# Designing a minibinder against the BTB domain of mimivirus R765

The binder covers a largely hydrophobic patch of helices on its target, along with a neighbouring strand and loop and several charged side chains. That target is the BTB domain of the putative BTB/POZ domain-containing protein R765 from Acanthamoeba polyphaga mimivirus.

Target sequence: TNIQLVIKDDSNSITLNVNRDTLCSKIDYFNKMFNNFAESTKEIVSIYVLNAQIVRDLIDSKIYDREITAD

Starting binder, 84 residues: NKSKEERKEKIISNNIDLSFALLGDPDPEFKKMIKERLINAKSKKEIKEVMKEYKEYAKEQKASKLFLQQIDSDVEEVIRLKLQ

Here is the predicted structure of the unmutated complex.
């Protein structure tokens, strides 16, 4: 199931369209979040962070693997 | 007023939780210690000391360059958030 992950800081809001299962399998923070809130039906999930752009880049990198050197 | 301070602490706590998860969740006790020290820090020097220790830990865990950039950015944002 695809969801919109909205990553917010004080100045910016960045939206990623991501697969829920992939997010959960790759990053335990999200696995714990979705298991703790019974949020299987939500299409939009927001998090508040210190630097939205860097966090978005890290999440994006984790989901797509750092393929340049990997596998 | 208390909700403003609680909000700041929640943002910092959540950010460290996510940061550790992106690192691979290596040590929950170290995470707890870093969170407590960062939340309780009252000066630029204290914030930098805690985050330097976290950065060294991340290097030992072979964190990517991008992850280390996150830590450097977080230092500045925590200073701004707590000491403004």
């Amino acid at each position: 199931t695809n969801i919109q992950l909205v990553i917010k800081d004080d100045s910016n809001s960045i939206t990623l369209n991501v697969n829920r299962d992939t997010l959960c399998s790759k990053i335990d923070y999200f696995n714990k979040m979705f298991n703790n809130f019974a949020e299987s039906t939500k299409e939009i999930v927001s998090i508040y962070v210190l630097n939205a752009q860097i966090v978005r880049d890290l999440i994006d990198s984790k989901i797509y693997d750092r393929e340049i050197t990997a596998d | 007023n208390k909700s403003k301070e609680e909000r700041k602490e929640k943002i910092i706590s959540n950010n460290i939780d996510l940061s550790f998860a992106l690192l691979g969740d290596p040590d929950p006790e170290f995470k707890k210690m870093i969170k407590e020290r960062l939340i309780n820090a009252k000066s630029k020097k204290e914030i930098k000391e805690v985050m330097k220790e976290y950065k060294e830990y991340a290097k030992e865990q072979k964190a990517s360059k991008l992850f280390l950039q996150q830590i450097d950015s977080d230092v500045e944002e925590v200073i701004r958030l707590k000491l403004q």

All structures and binding effects here are computed and would need confirming by experiment.

The binder's first helix meets target Tyr29, Phe30 and Tyr48, while its fourth helix runs past target Asn51, Ile54 and Asp57. Both helices reach target Leu50 and Leu58.

## 1. Ala21Ser

Ala21Ser, in the first helix, is predicted to perform better than the starting design. Alanine simply rests against target Tyr29. Serine keeps that contact and adds hydrogen bonds to the backbone of target Asp28 and Tyr29, a likely benefit for very little added bulk. The mutation is kept.

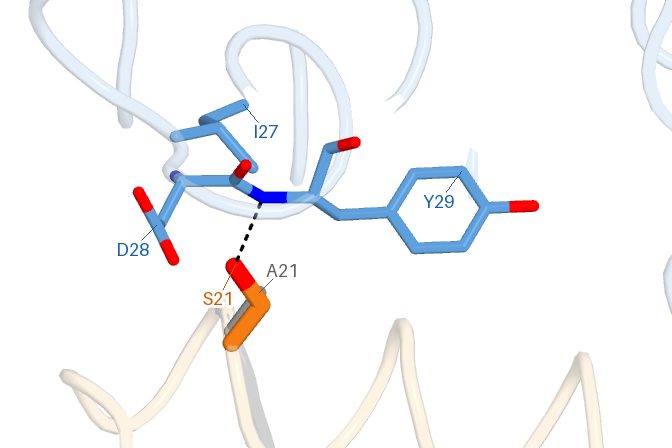
Ala21Ser beside target Ile27, Asp28 and Tyr29, with the old side chain gray, the new one orange and target residues blue. Throughout, dashed lines are the polar contacts of just the one model drawn; the text follows the consensus of the predictions, so the two can differ.

## 2. Ser21Glu, Asp74Asn and Val78Phe

With Ser21Glu in the first helix and Asp74Asn and Val78Phe in the fourth, modelled binding falls far below the best design so far. The complex cannot be modelled reliably, so there are no new contacts to interpret. Losing the serine hydroxyl or crowding target Leu50 could each matter, but no single mutation can be blamed. All three are dropped.

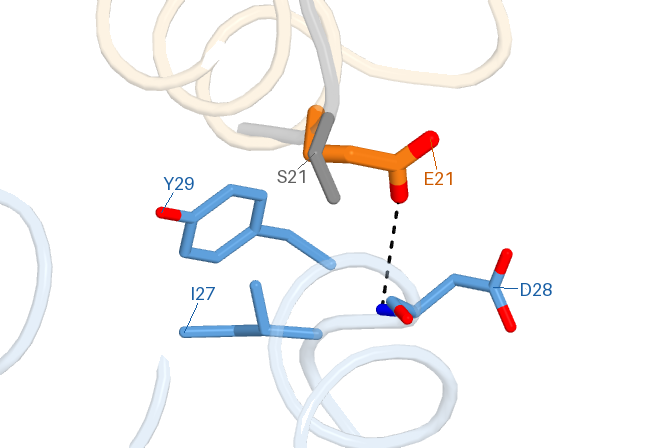
Ser21Glu with target Ile27, Asp28 and Tyr29.

## 3. Val78Ile

The Val78Ile candidate is expected to bind about as strongly as the best design so far. Valine, on the fourth helix, only grazes target Leu50, whereas the larger isoleucine settles against it. The extra contact brings no clear benefit, so valine stays.

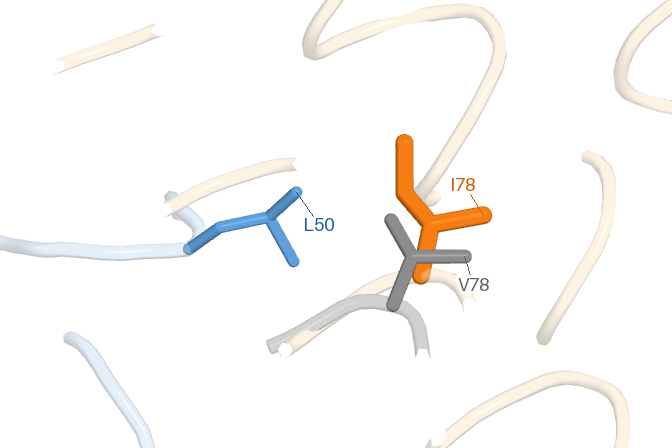
Val78Ile next to target Leu50.

## 4. Asp74Gln

Asp74Gln performs far worse in the prediction than the best design so far and is discarded. Both side chains lie against target Leu50, and binder Ile11 and Val78 even gain contacts with target Val49 and Leu50, respectively. The contacts do not explain the loss.

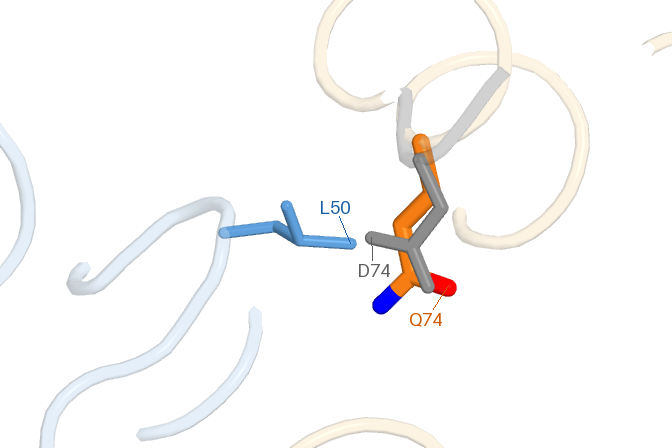
Asp74Gln next to target Leu50.

## 5. Leu66Ala

After Leu66Ala, in the fourth helix, computed binding moves downward from the best design so far. Leucine covers target Asp57 and Leu58, while alanine touches target Ile68 instead. Hydrogen bonds also disappear between the binder's Leu22 backbone and target Lys62, and between binder Ser73 and target Asn51. A long side chain probably helps seat this helix, and leucine is retained.

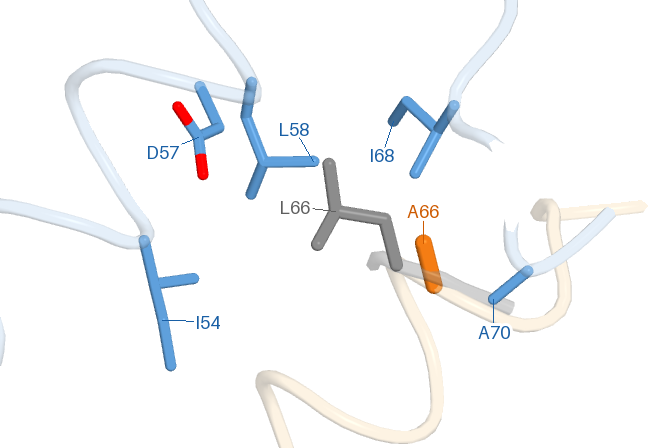
Leu66Ala with target Ile54, Asp57, Leu58 and Ile68.

## 6. Asn15Met

The Asn15Met candidate is predicted to bind much less strongly than the best design so far. Asparagine, on the first helix, touches target Leu50 and hydrogen-bonds to its backbone. Methionine yields no dependable binding geometry, so a poor fit of the longer, nonpolar chain against this loop is only a guess. Asparagine stays.

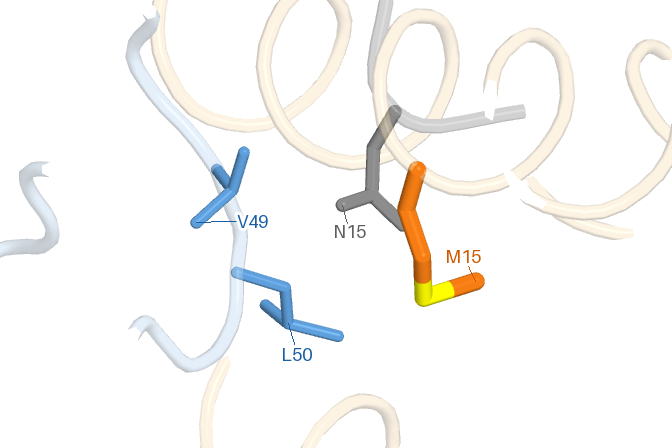
Asn15Met with target Val49 and Leu50.

## 7. Ser21Asp

Ser21Asp performs on par with the best design so far in the model. Aspartate keeps the hydrogen bond to the target's Tyr29 backbone and forms a salt bridge with target Lys32. It loses the backbone bond to target Asp28 and replaces binder Asp25 as the negative charge near that residue. These effects may cancel, and serine is retained.

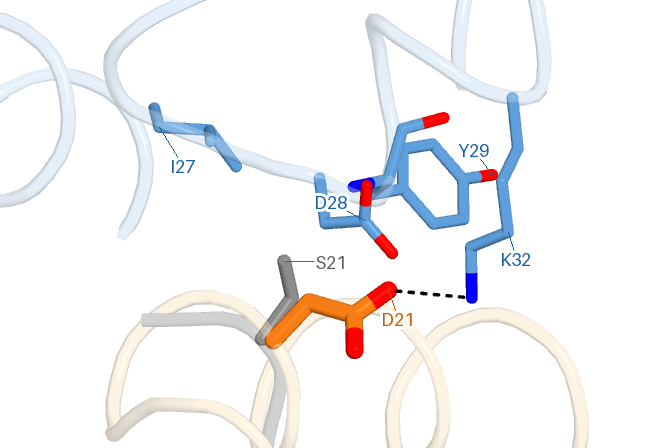
Ser21Asp among target Ile27, Asp28, Tyr29 and Lys32.

## 8. Gln70Leu

With Gln70Leu, predicted binding rises above the best design so far. This fourth-helix glutamine holds a polar amide against target Ile54 and Leu58. Leucine touches both and also reaches target Val55, which plausibly suits this greasy patch better.

Elsewhere, binder Leu66 gains contact with target Ile54, binder Asn15 loses its hydrogen bond to the target backbone, and binder Glu77 comes near the like-charged target Asp10. Leu70 is carried forward.

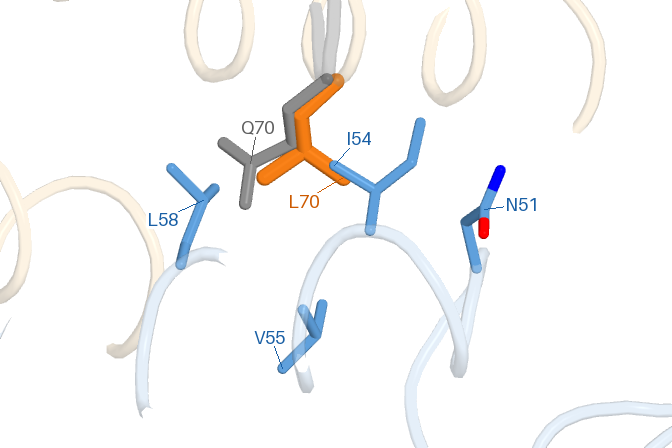
Gln70Leu with target Asn51, Ile54, Val55 and Leu58.

## 9. Leu66Lys

The Leu66Lys candidate seems, computationally, to bind about as strongly as the best design so far. Lysine preserves contact with target Ile54 and Leu58 and turns the contact with target Asp57 into a salt bridge. Its long hydrocarbon stem can apparently stand in for leucine where alanine cannot. With no clear gain, leucine stays.

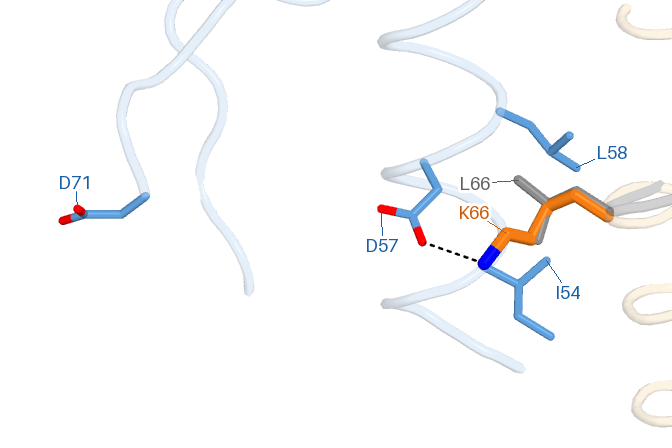
Leu66Lys with target Ile54, Asp57, Leu58 and Asp71.

## 10. Lys2Leu, Glu77Lys and Val78Ile

Together, Lys2Leu, Glu77Lys and Val78Ile are predicted to outperform the best design so far. Position 2, near the binder's N-terminus, has no lasting target contact either way. On the fourth helix, Lys77 removes the like-charge pairing with target Asp10, stays against target Leu50 and hydrogen-bonds to its backbone. Ile78 makes fuller contact with the same leucine.

Glu77Lys is a tempting explanation, since Val78Ile alone is neutral in candidate 3, but it is never tested separately. All three are kept.

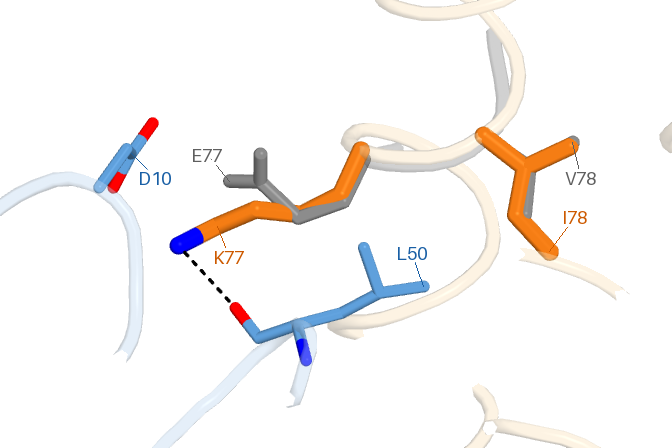
Glu77Lys and Val78Ile with target Asp10 and Leu50.

## 11. Ser21Ala

After the reversion Ser21Ala, modelled binding drops relative to the best design so far. Alanine still touches target Tyr29 but loses the hydrogen bonds to the target backbone, and binder Leu22 loses contact with target Ile27. This mirrors candidate 1 and supports a role for the hydroxyl, so serine stays.

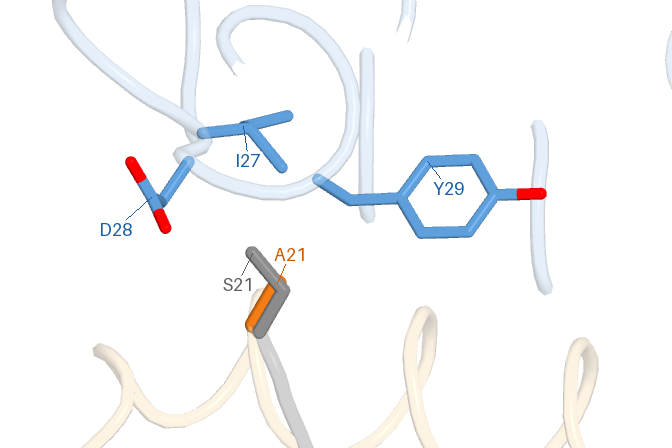
Ser21Ala with target Ile27, Asp28 and Tyr29.

## 12. Val75Ala

The Val75Ala candidate is expected to bind about as well as the best design so far. Neither residue at this fourth-helix position consistently reaches the target. Binder Asn14 picks up a contact and hydrogen bond with target Tyr29, without evident benefit. The mutation is not adopted.

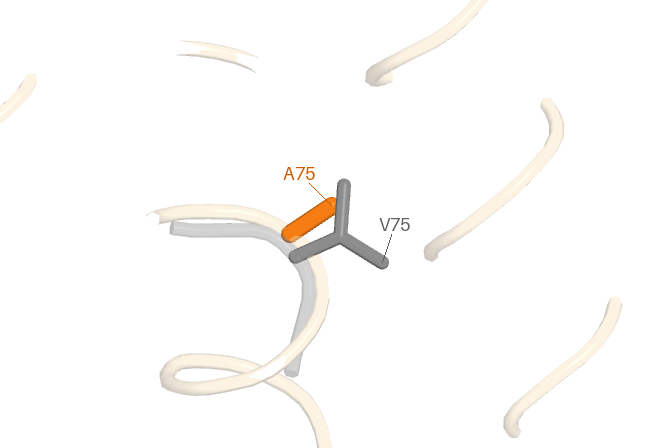
Val75Ala, with no target residue near enough to draw.

## 13. Lys62Gly

Lys62Gly, in a binder loop, comes out level with the best design so far in the prediction. Neither lysine nor glycine holds a steady contact with the target, which may be why the swap is tolerated. Lysine stays.

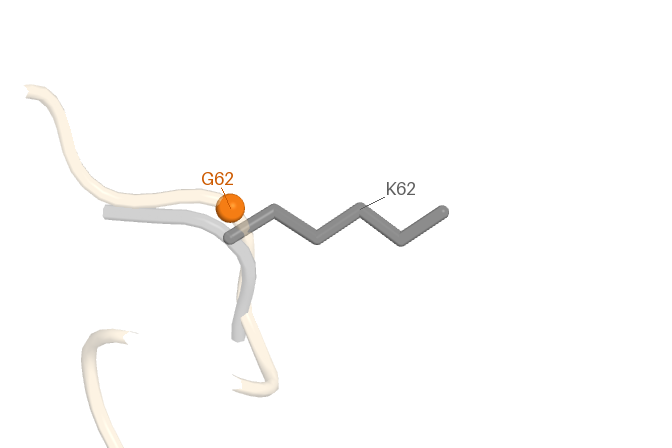
Binder mutation Lys62Gly, with no target residue close enough to show.

## 14. Ser73Pro, Asp74Thr and Ile78Val

With Ser73Pro, Asp74Thr and Ile78Val, computed binding falls far below the best design so far. Proline loses serine's hydrogen bond to target Asn51 and only brushes that residue and target Ile54. Thr74 and Val78 still meet target Leu50, but binder Leu66 and Leu70 lose target Ile54 and Val55, respectively.

Proline may distort the fourth helix, although candidate 4 shows that replacing Asp74 can be costly by itself. The set is dropped.

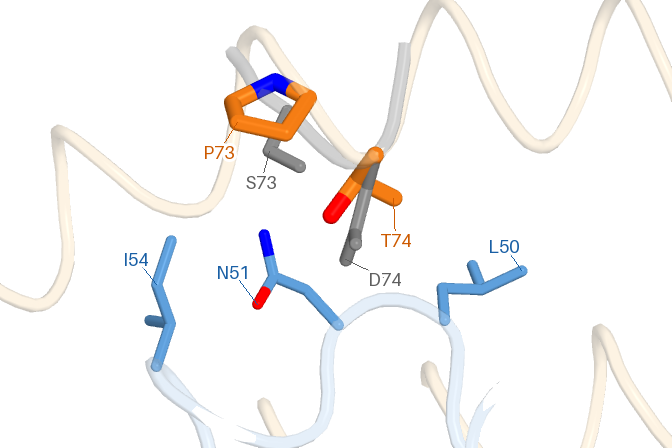
Ser73Pro and Asp74Thr with target Leu50, Asn51 and Ile54.

## 15. Leu18Ala

The Leu18Ala candidate is predicted to bind far more weakly than the best design so far. Leucine, on the first helix, nestles against target Tyr29 and Phe30, while alanine reaches only Tyr29. Binder Leu22 also loses target Ile27. Binder Asn15 regains its hydrogen bond to the target's Leu50 backbone, apparently too little to offset the missing hydrophobic contact. Leucine stays.

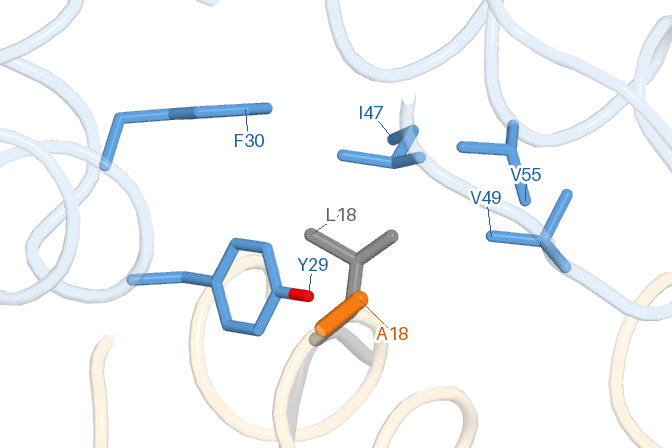
Leu18Ala with target Tyr29, Phe30, Ile47, Val49 and Val55.

## 16. Leu70Phe, Asp74Glu and Ile78Leu

The combination of Leu70Phe, Asp74Glu and Ile78Leu performs worse in the model than the best design so far. Phe70 still meets target Ile54, Val55 and Leu58, and the other two still meet target Leu50. Binder Leu66 loses target Ile54, while binder Leu22 gains contact with target Lys62. The new shapes may shift the fit, but their effects cannot be separated, and none is kept.

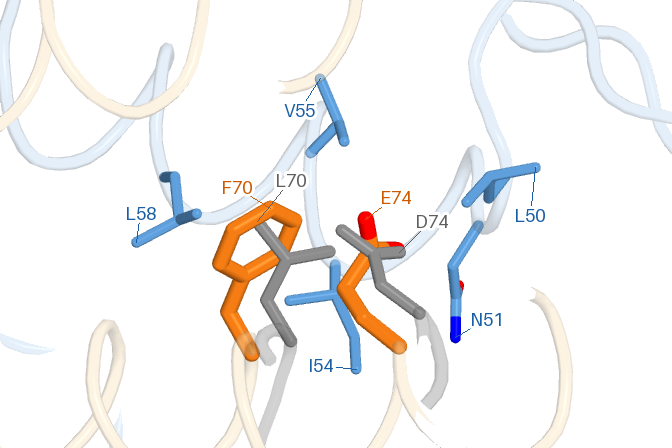
Leu70Phe and Asp74Glu with target Leu50, Asn51, Ile54, Val55 and Leu58.

## What this target wants from a binder

The best design overall is candidate 10, carrying Lys2Leu, Ala21Ser, Gln70Leu, Glu77Lys and Val78Ile. It is predicted to bind far better than the start, with a confidently modelled interface.

Final sequence: NLSKEERKEKIISNNIDLSFSLLGDPDPEFKKMIKERLINAKSKKEIKEVMKEYKEYAKEQKASKLFLQLIDSDVEKIIRLKLQ

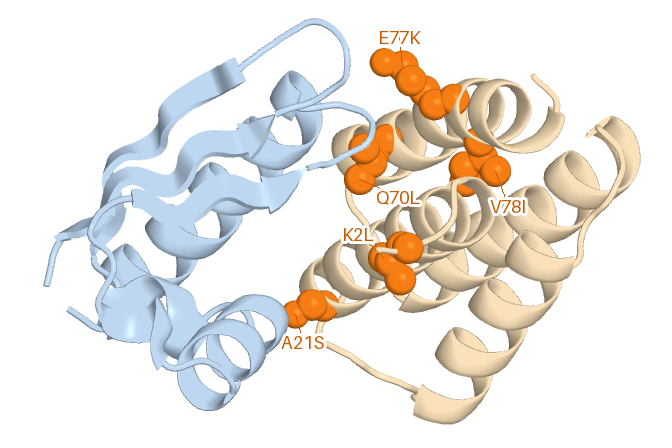
The final complex, with the target pale blue, the binder pale orange and side chains that differ from the start as orange spheres.

On the binder's first helix, the predictions favor leucine at 18 against target Tyr29 and Phe30, and asparagine over methionine at 15. Position 21 suits a short polar residue that hydrogen-bonds to the target backbone, either serine or aspartate.

On the fourth helix, they favor leucine at 70 against target Ile54, Val55 and Leu58, and a long side chain, leucine or lysine, at 66. Around target Leu50 and Asn51, the preferred set is Ser73, Asp74, Lys77 and Ile78, though the support for Ser73 and Lys77 comes only from combined mutations, and Ile78 alone is neutral.

The predictions argue against trimming binder Leu18 or Leu66 to alanine, and against replacing Asp74, since every candidate that changes it fares worse. Glutamate at 21, proline at 73 and phenylalanine at 70 or 78 are suspect but untested alone. Single mutations away from the interface, at binder positions 62 and 75, offer no predicted gain.